The starting design was an antibody Fv directed at a transcriptional regulator from Actinomycetes, or possibly a single domain of it.

Target sequence: MAGKLLYRDIVPYETPSSLSALHGPASGVLELPITVHWGPSRRFDLSDTGQRRMAYRALVREGTPEVQEALLNETLLRAEWAELILPERCRALWEERFPELAA

Starting design: VH: EVQLVESGGGLVQPGGSLRLSCAASGFTSDDASDHWVRQAPGKGLEWVAGIFTFLGRTYYADSVKGRFTISADTSKNTAYLQMNSLRAEDTAVYYCARSENSDTAPFDYWGQGTLVTVSS VL: DIQMTQSPSSLSASVGDRVTITCRASQFVDDEFFAWYQQKPGKAPKLLIYGASNLNSGVPSRFSGSGSGTDFTLTISSLQPEDFATYYCQQGSSRPYTFGQGTKVEIK

Co-folded model of the target and the binder:
């Protein structure tokens, strides 16, 4: 079987199993695993719009499905999606899998 | 090395239209984005519009939304800014800028700018 | 909109001086999308620093950047004649992408 690259093989992003599987906290301080964010601080206040978006971008862009499901909240992700600064290939992959995010 | 060259600037009356072009030479990244940044005489830099070149998603500053349209022709490696309903406050040097691996900052490459003057 | 405020707006310095320019954001900024630019009269801006602290290719090592969150700094360790210019910070963390008002560095 030669050698046709799957879309996933050229786009290094992963998605959760479903949006309803996203059971992360809706408020408070979110601590990210070092595998997702390795800056000087890994704690993000979800009440601060800038911090929330930074954390959510990191989880969407770098997270495994398990990390995404544990740390992203479905309601917050839906509310924030349009404003997240994401690589366009990452955005396209998530919107293909979850068309409701593009609404 | 990427080089950007703007064209299409000039003098226009209020309410008029202009179309700016930004021709790029060098390779085109699938992850690149193109932006227009303007600088009024003696003033600072203002981001105006951006396009993620490959997929065509566009974004605008509130000051130009509804009047300006950014677009790209990937086969020509060229971005465009259609400016309609021009106002005196749109007078500026317009730079095109390219971010090679992001739809946002940093802007890795800049053209030398084209002047748009909106005056009676 | 995130406002970016640079301090000082202008400064005078001699060749060899250490120069520090600060940029404060009105909201938390993702430093991955924070940049510094140099602009000389009649020329386009030129990228100096990306990701708050990474030197762009070809930029002399006397330039350095630091900061996160809301407070960022550009430092020139030993000012050279070619460094007299206007410097702008920029955030790309939230649309619209905004620049500081600029800091003009002049010869004393």

All structures and binding effects described here were computed, and none was measured. Binder residues carry H: or L: for the heavy or light chain and are numbered sequentially along each; residues without a prefix belong to the target.

The Fv straddled a largely helical surface. On one side, H:D30 and H:D31 formed salt bridges with R89, while CDR-H2 lay against E88 and R91 and reached E95. On the other, CDR-L1 covered G50, Q51 and M54 and paired its acidic side chains with R57 and R61. Between them, the target's loop residue I85 was met by H:T104, L:F33 and L:Y97. Each mutant was built on the baseline, the best design up to that point, and compared with it.

## H:L55I

With H:L55I on the binder, predicted affinity matched the baseline. Leucine and isoleucine at this CDR-H2 position both rested against E88, although the pose shifted. Moving the branch point of the aliphatic side chain apparently offered nothing new, and leucine stayed.

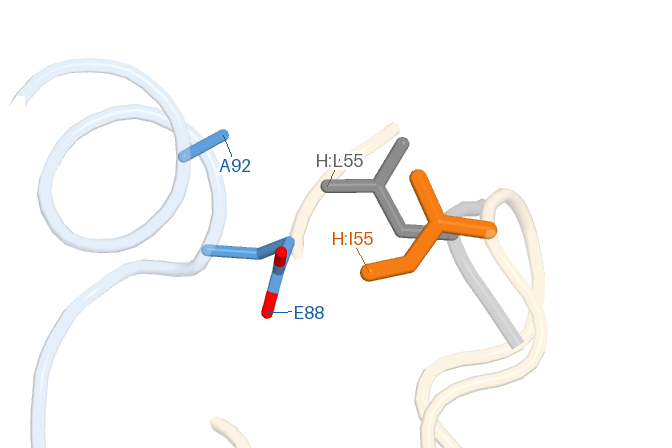
H:L55I beside E88 and A92, with the old side chain gray, the new one orange and target residues blue. Throughout, dashed lines are the polar contacts of just the one model drawn; only those that persist from model to model count as bonds in the text.

## L:S93Y

I'd call L:S93Y a loser for predicted binding. The CDR-L3 serine had only grazed I85, whereas tyrosine lay against G50 and M54 and hydrogen-bonded to their backbones. Meanwhile, the salt bridges from H:R57 to E88 and from L:E32 to R61 disappeared. Accommodating the ring may have cost more than its contacts returned, and it was not kept.

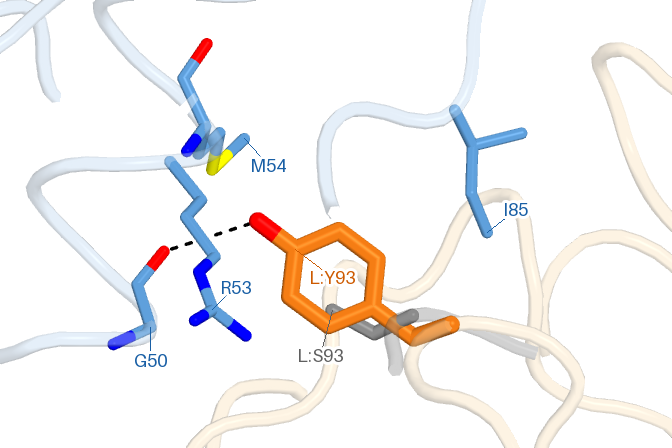
L:S93Y with target residues G50, R53, M54 and I85.

## H:R57Y and L:R95N

Under H:R57Y with L:R95N, modelled binding was worse. In CDR-H2, tyrosine replaced the arginine's salt bridges to E88 and E95 with hydrogen bonds to E95 and the A92 backbone. In CDR-L3, asparagine gave up a hydrogen bond to the A82 backbone, bonded to R53 and E83, and touched I85.

The pose shifted, and both L:D30 and L:E32 lost their salt bridges to the target's R57. This mutant alone could not apportion the loss between the substitutions, and the pair was dropped.

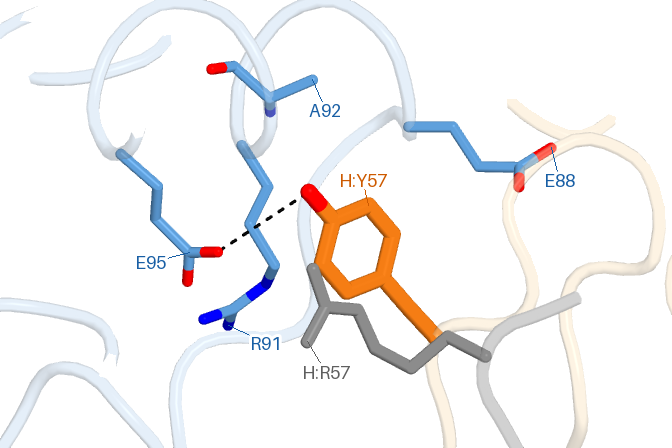
H:R57Y in the double mutant, with E88, R91, A92 and E95.

## L:F33P

The L:F33P mutant had lower predicted affinity than the baseline. The CDR-L1 phenylalanine had lain against both R57 and I85, while proline kept no consistent contact. Losing that aromatic cover probably mattered, and proline may also have constrained the loop. Phenylalanine was retained.

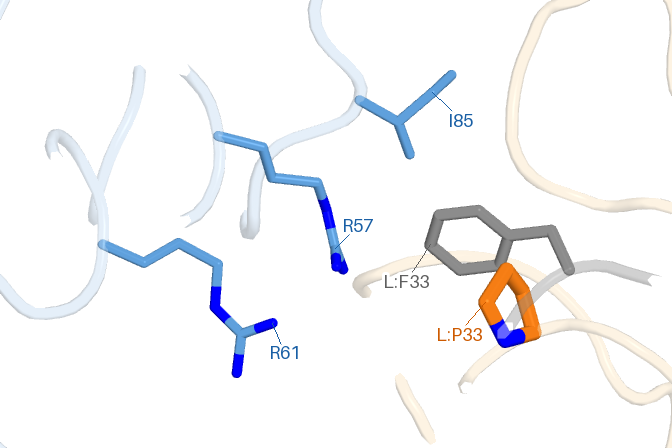
L:F33P with target residues R57, R61 and I85.

## H:R57Y

I'd call H:R57Y alone a winner for predicted binding. Arginine had paired with E88 and E95, but at the price of holding a positive charge near R91. Tyrosine lay along R91 and E95 and hydrogen-bonded to E95, and H:L55 gained contact with A92.

A neutral ring with a polar tip plausibly suited this patch of mixed charges better. The result also implicated L:R95N in the earlier double mutant's decline. This design became the baseline.

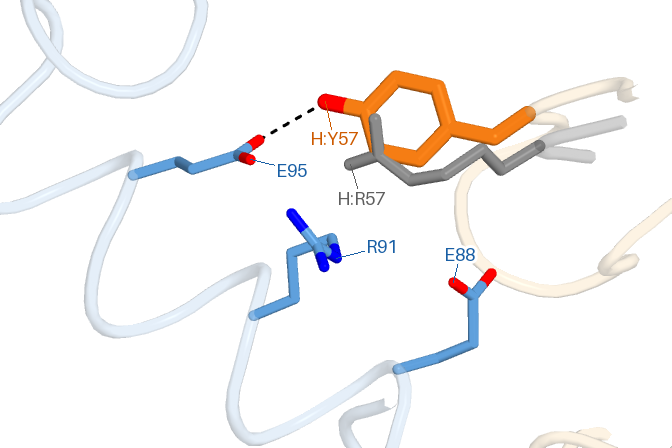
H:R57Y with target residues E88, R91 and E95.

## H:S102P

Under H:S102P, computed binding was worse. The CDR-H3 serine had no stable contact, and proline only brushed L86, P87 and E88. CDR-H2 gained backbone hydrogen bonds to E88 but lost packing between H:F54 and E88, H:L55 and R91, and H:Y57 and E95. Stiffening one loop may have unseated its neighbour, and serine stayed.

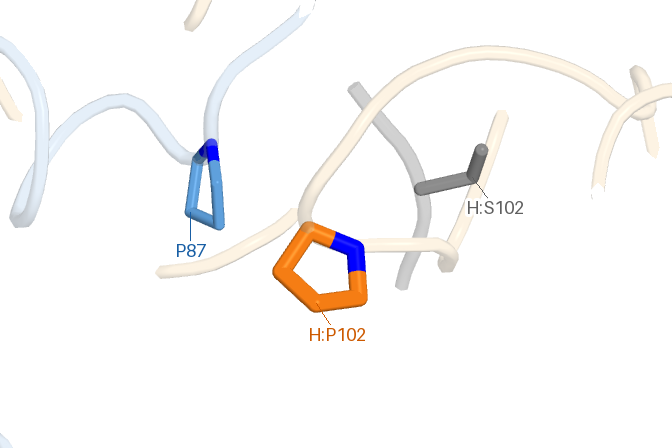
H:S102P beside target residue P87.

## L:E32Y

With L:E32Y, predicted affinity was about level with the baseline. Glutamate had formed salt bridges with R57 and R61, whereas tyrosine scarcely reached R61, and H:D31 came near the like-charged E88. The contacts did not explain this tolerance, though exposed salt bridges often contribute little net energy. The substitution was not adopted.

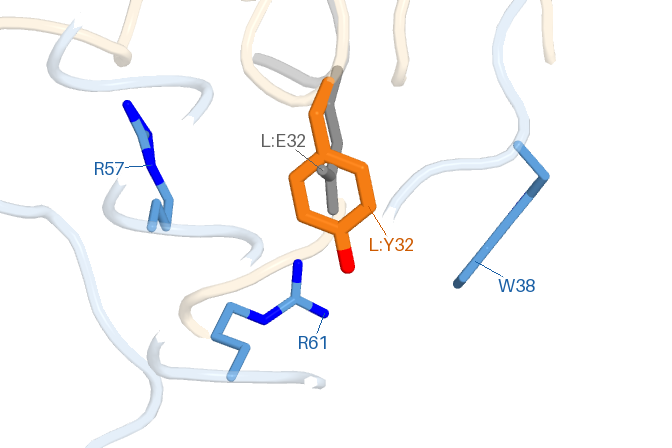
L:E32Y with target residues W38, R57 and R61.

## H:Y57F

I'd call H:Y57F a loser by a wide margin for predicted binding. Phenylalanine kept the ring that had rested on R91 and E95 but lacked the hydroxyl for bonding to E95. The complex could not be modelled reliably, so the new contacts were unknown, but the result suggested that the hydroxyl mattered. Tyrosine remained.

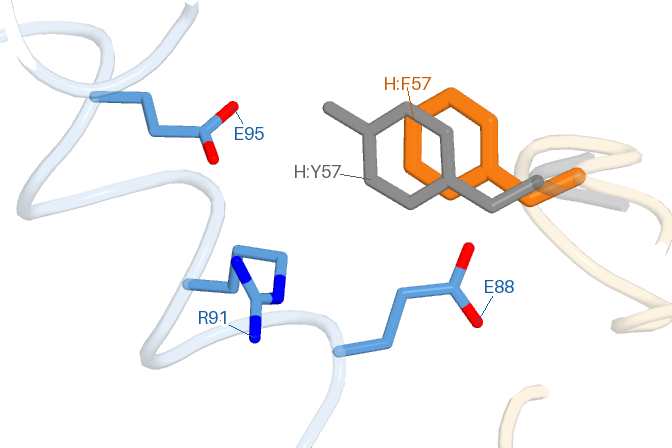
H:Y57F with target residues E88, R91 and E95.

## H:Y57D

Under H:Y57D, predicted binding was far worse, again without a trustworthy pose. Aspartate might have paired with R91, but it lacks tyrosine's reach and flat surface and would bring negative charge near E88 and E95. Together with the phenylalanine result, this suggested a need for both bulk and a hydrogen-bond donor. The baseline was unchanged.

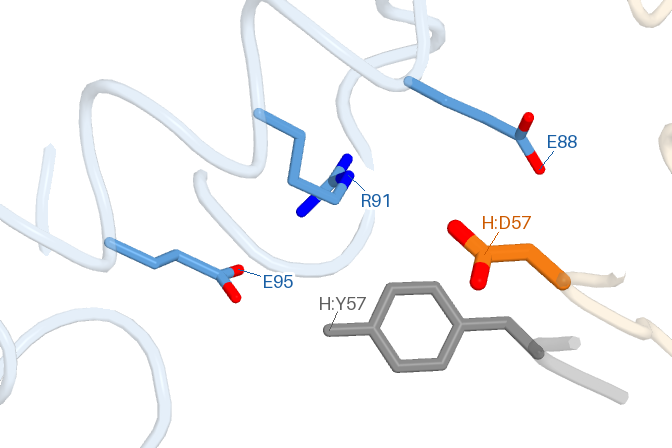
H:Y57D with target residues E88, R91 and E95.

## L:R95S

With L:R95S, predicted affinity fell far below the baseline. Arginine had hydrogen-bonded to the A82 backbone despite sitting near R91, and the serine mutant gave no dependable pose. Since asparagine had also fared poorly here, arginine's long reach seemed worth the nearby positive charge, and it was kept.

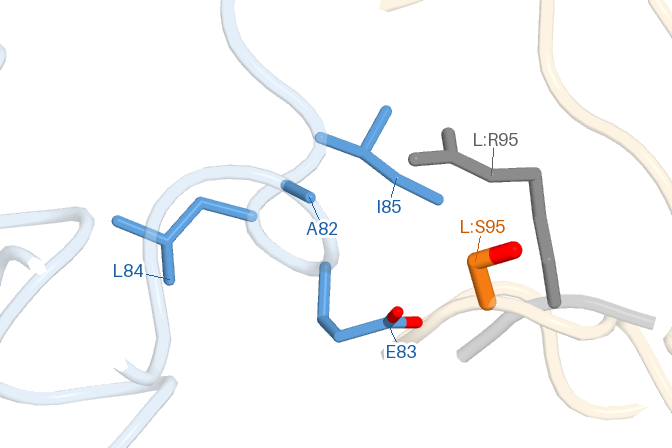
L:R95S with target residues A82, E83, L84 and I85.

## H:F52G

I'd call H:F52G a winner for modelled binding. The CDR-H2 phenylalanine had pressed against E88, which glycine hardly touched, and H:D103 lost contact with P87. These losses did not explain the gain. Removing the ring may have given the charged E88 more room or let the loop settle more comfortably. The mutant became the baseline.

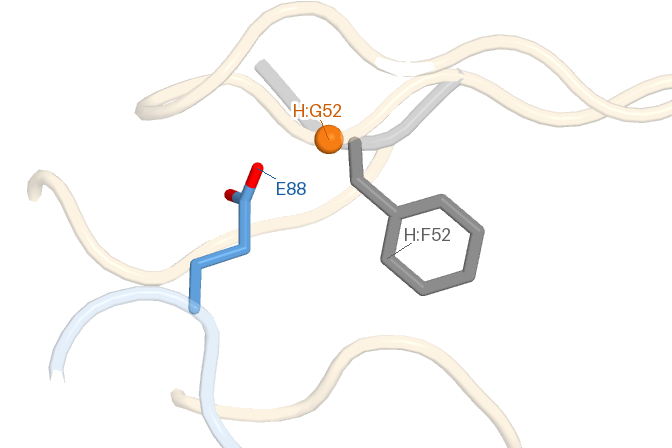
H:F52G beside target residue E88.

## L:D30Y

Under L:D30Y, computed binding was much worse. Tyrosine preserved the CDR-L1 aspartate's packing against M54 and R57 but could not replace its salt bridge to R57. L:E32 picked up a bridge to that arginine, while L:F28 lost contact with G50. Charge at this exact position seemed to count for more than added surface, and aspartate stayed.

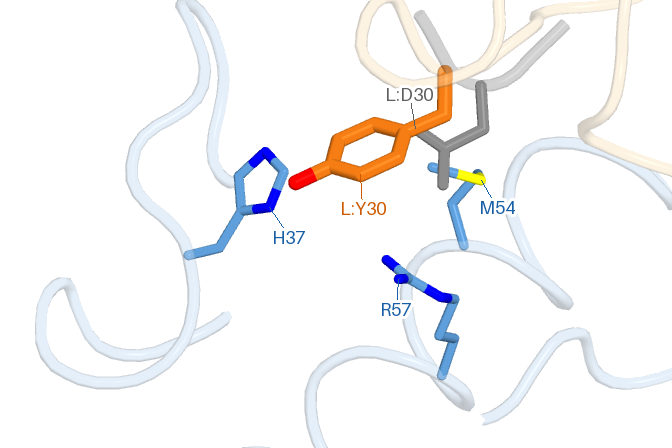
L:D30Y with target residues H37, M54 and R57.

## H:F54Y and L:N54T

The mutant carrying H:F54Y and L:N54T roughly matched the baseline in predicted affinity. Tyrosine kept the backbone hydrogen bond to E88 and the packing against E88, R89 and A92, but not phenylalanine's contact with Y7. At the CDR-L2 position, neither asparagine nor threonine consistently met the target. The interface was largely conserved, and neither substitution was carried forward.

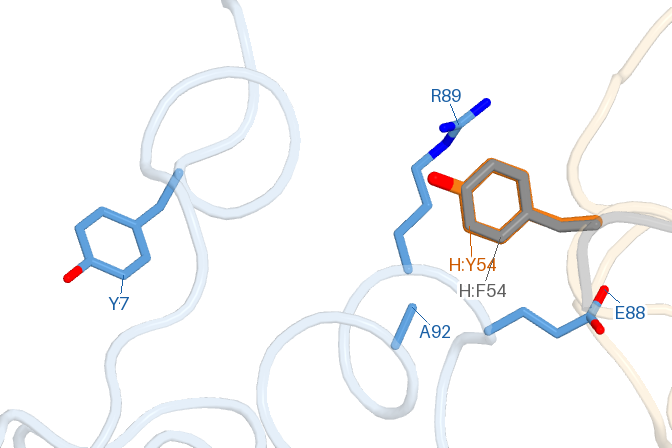
H:F54Y with target residues Y7, E88, R89 and A92.

## H:S29D and H:D103T

I'd call H:S29D with H:D103T a winner for predicted binding. The CDR-H1 position had no lasting contact before or after. In CDR-H3, H:D103 had held a negative charge near E88, whereas neutral threonine settled against it. L:R95 also gained a salt bridge with E83. Relief of repulsion was a plausible explanation, but neither substitution was tested alone. Both entered the baseline.

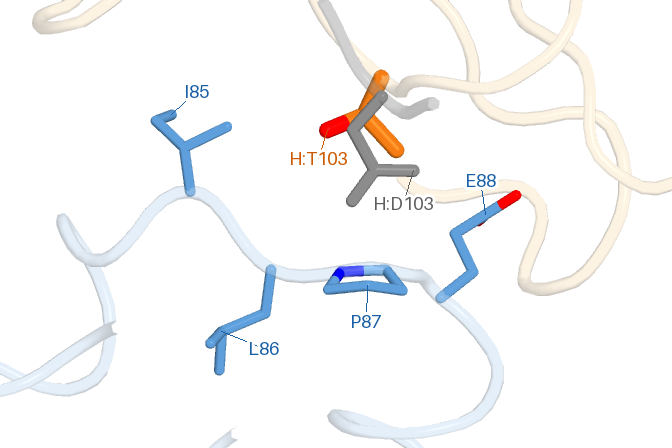
H:D103T with target residues I85, L86, P87 and E88.

## L:D30L

Under L:D30L, modelled binding was far worse. Leucine still touched M54 but lost both the packing and the salt bridge with R57. Contacts from L:F28 to M54 and from H:D31 to R89 also loosened. As with tyrosine, a new bridge from L:E32 to R57 did not compensate, which again pointed to the aspartate's charge. The mutant was dropped.

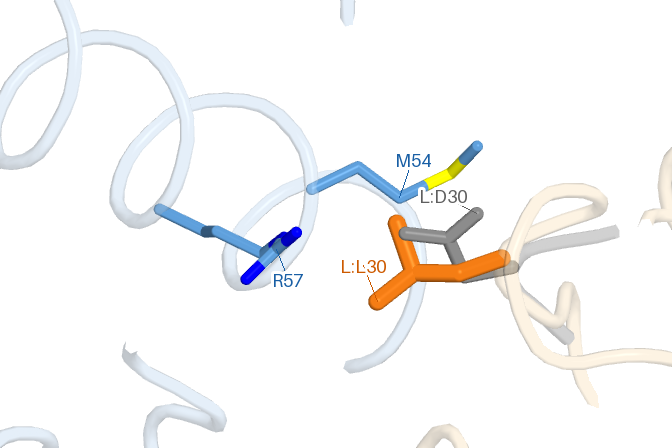
L:D30L with target residues M54 and R57.

## H:L55H and L:D30F

With H:L55H and L:D30F, predicted affinity decreased sharply. Histidine kept leucine's contacts with E88 and A92 but lost R91, while phenylalanine lay against R53 and M54 and no longer engaged R57. The pose moved, breaking the salt bridges from H:D30 to R89 and from L:E32 to R61. The decline fitted the other replacements of L:D30, although histidine could also have contributed. Neither was kept.

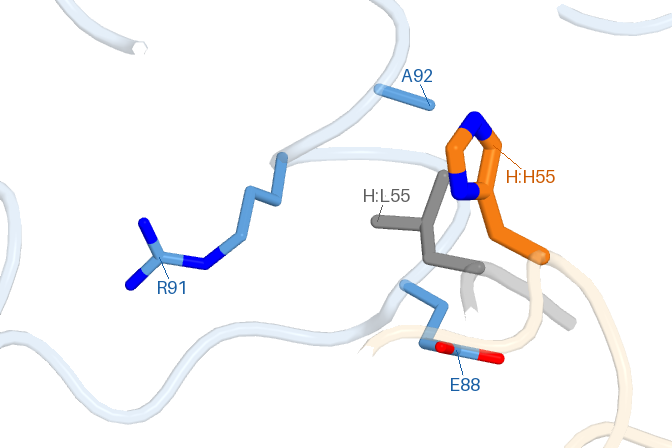
H:L55H with target residues E88, R91 and A92.

## The resulting design

The best design carried H:S29D, H:F52G, H:R57Y and H:D103T with the original light chain, and its predicted binding was far better than that of the start.

Final design: VH: EVQLVESGGGLVQPGGSLRLSCAASGFTDDDASDHWVRQAPGKGLEWVAGIGTFLGYTYYADSVKGRFTISADTSKNTAYLQMNSLRAEDTAVYYCARSENSTTAPFDYWGQGTLVTVSS VL: DIQMTQSPSSLSASVGDRVTITCRASQFVDDEFFAWYQQKPGKAPKLLIYGASNLNSGVPSRFSGSGSGTDFTLTISSLQPEDFATYYCQQGSSRPYTFGQGTKVEIK

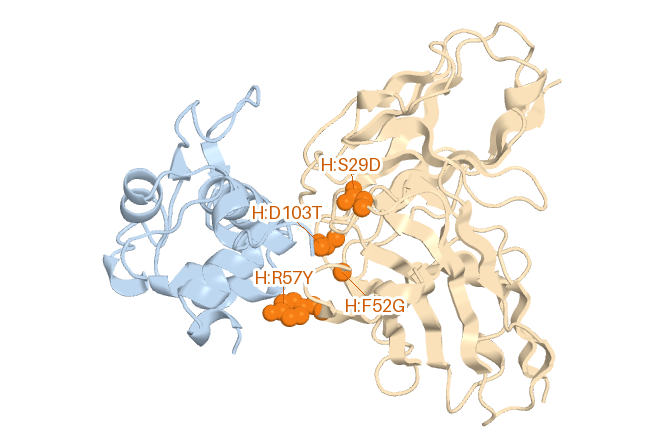
The whole final complex, with the target pale blue, the binder pale orange and side chains that differ from the start as orange spheres.

Along the target's helix from E88 to E95, the predictions favored neutral side chains and backbone hydrogen bonding. H:T53, H:F54 and H:L55 made backbone hydrogen bonds with E88, with glycine preferred to phenylalanine at H:52. H:Y57 supplied a ring for R91 and a hydroxyl for E95. H:T103 rested on E88, though it was favored only as tested, alongside H:D29. Acidic residues sat opposite arginines: H:D30 and H:D31 at R89, and L:D30 at R57, where every replacement fared badly.

The predictions also favored keeping aromatic L:F33 over R57 and I85, and the long, basic L:R95 reaching A82 and E83. L:E32 tolerated tyrosine, and H:F54 and H:L55 accepted conservative changes. The changes to avoid were trading the charge of L:D30 for hydrophobic bulk, removing the hydroxyl of H:Y57, shortening L:R95, putting a large ring at L:S93, and introducing proline at L:F33 or H:S102.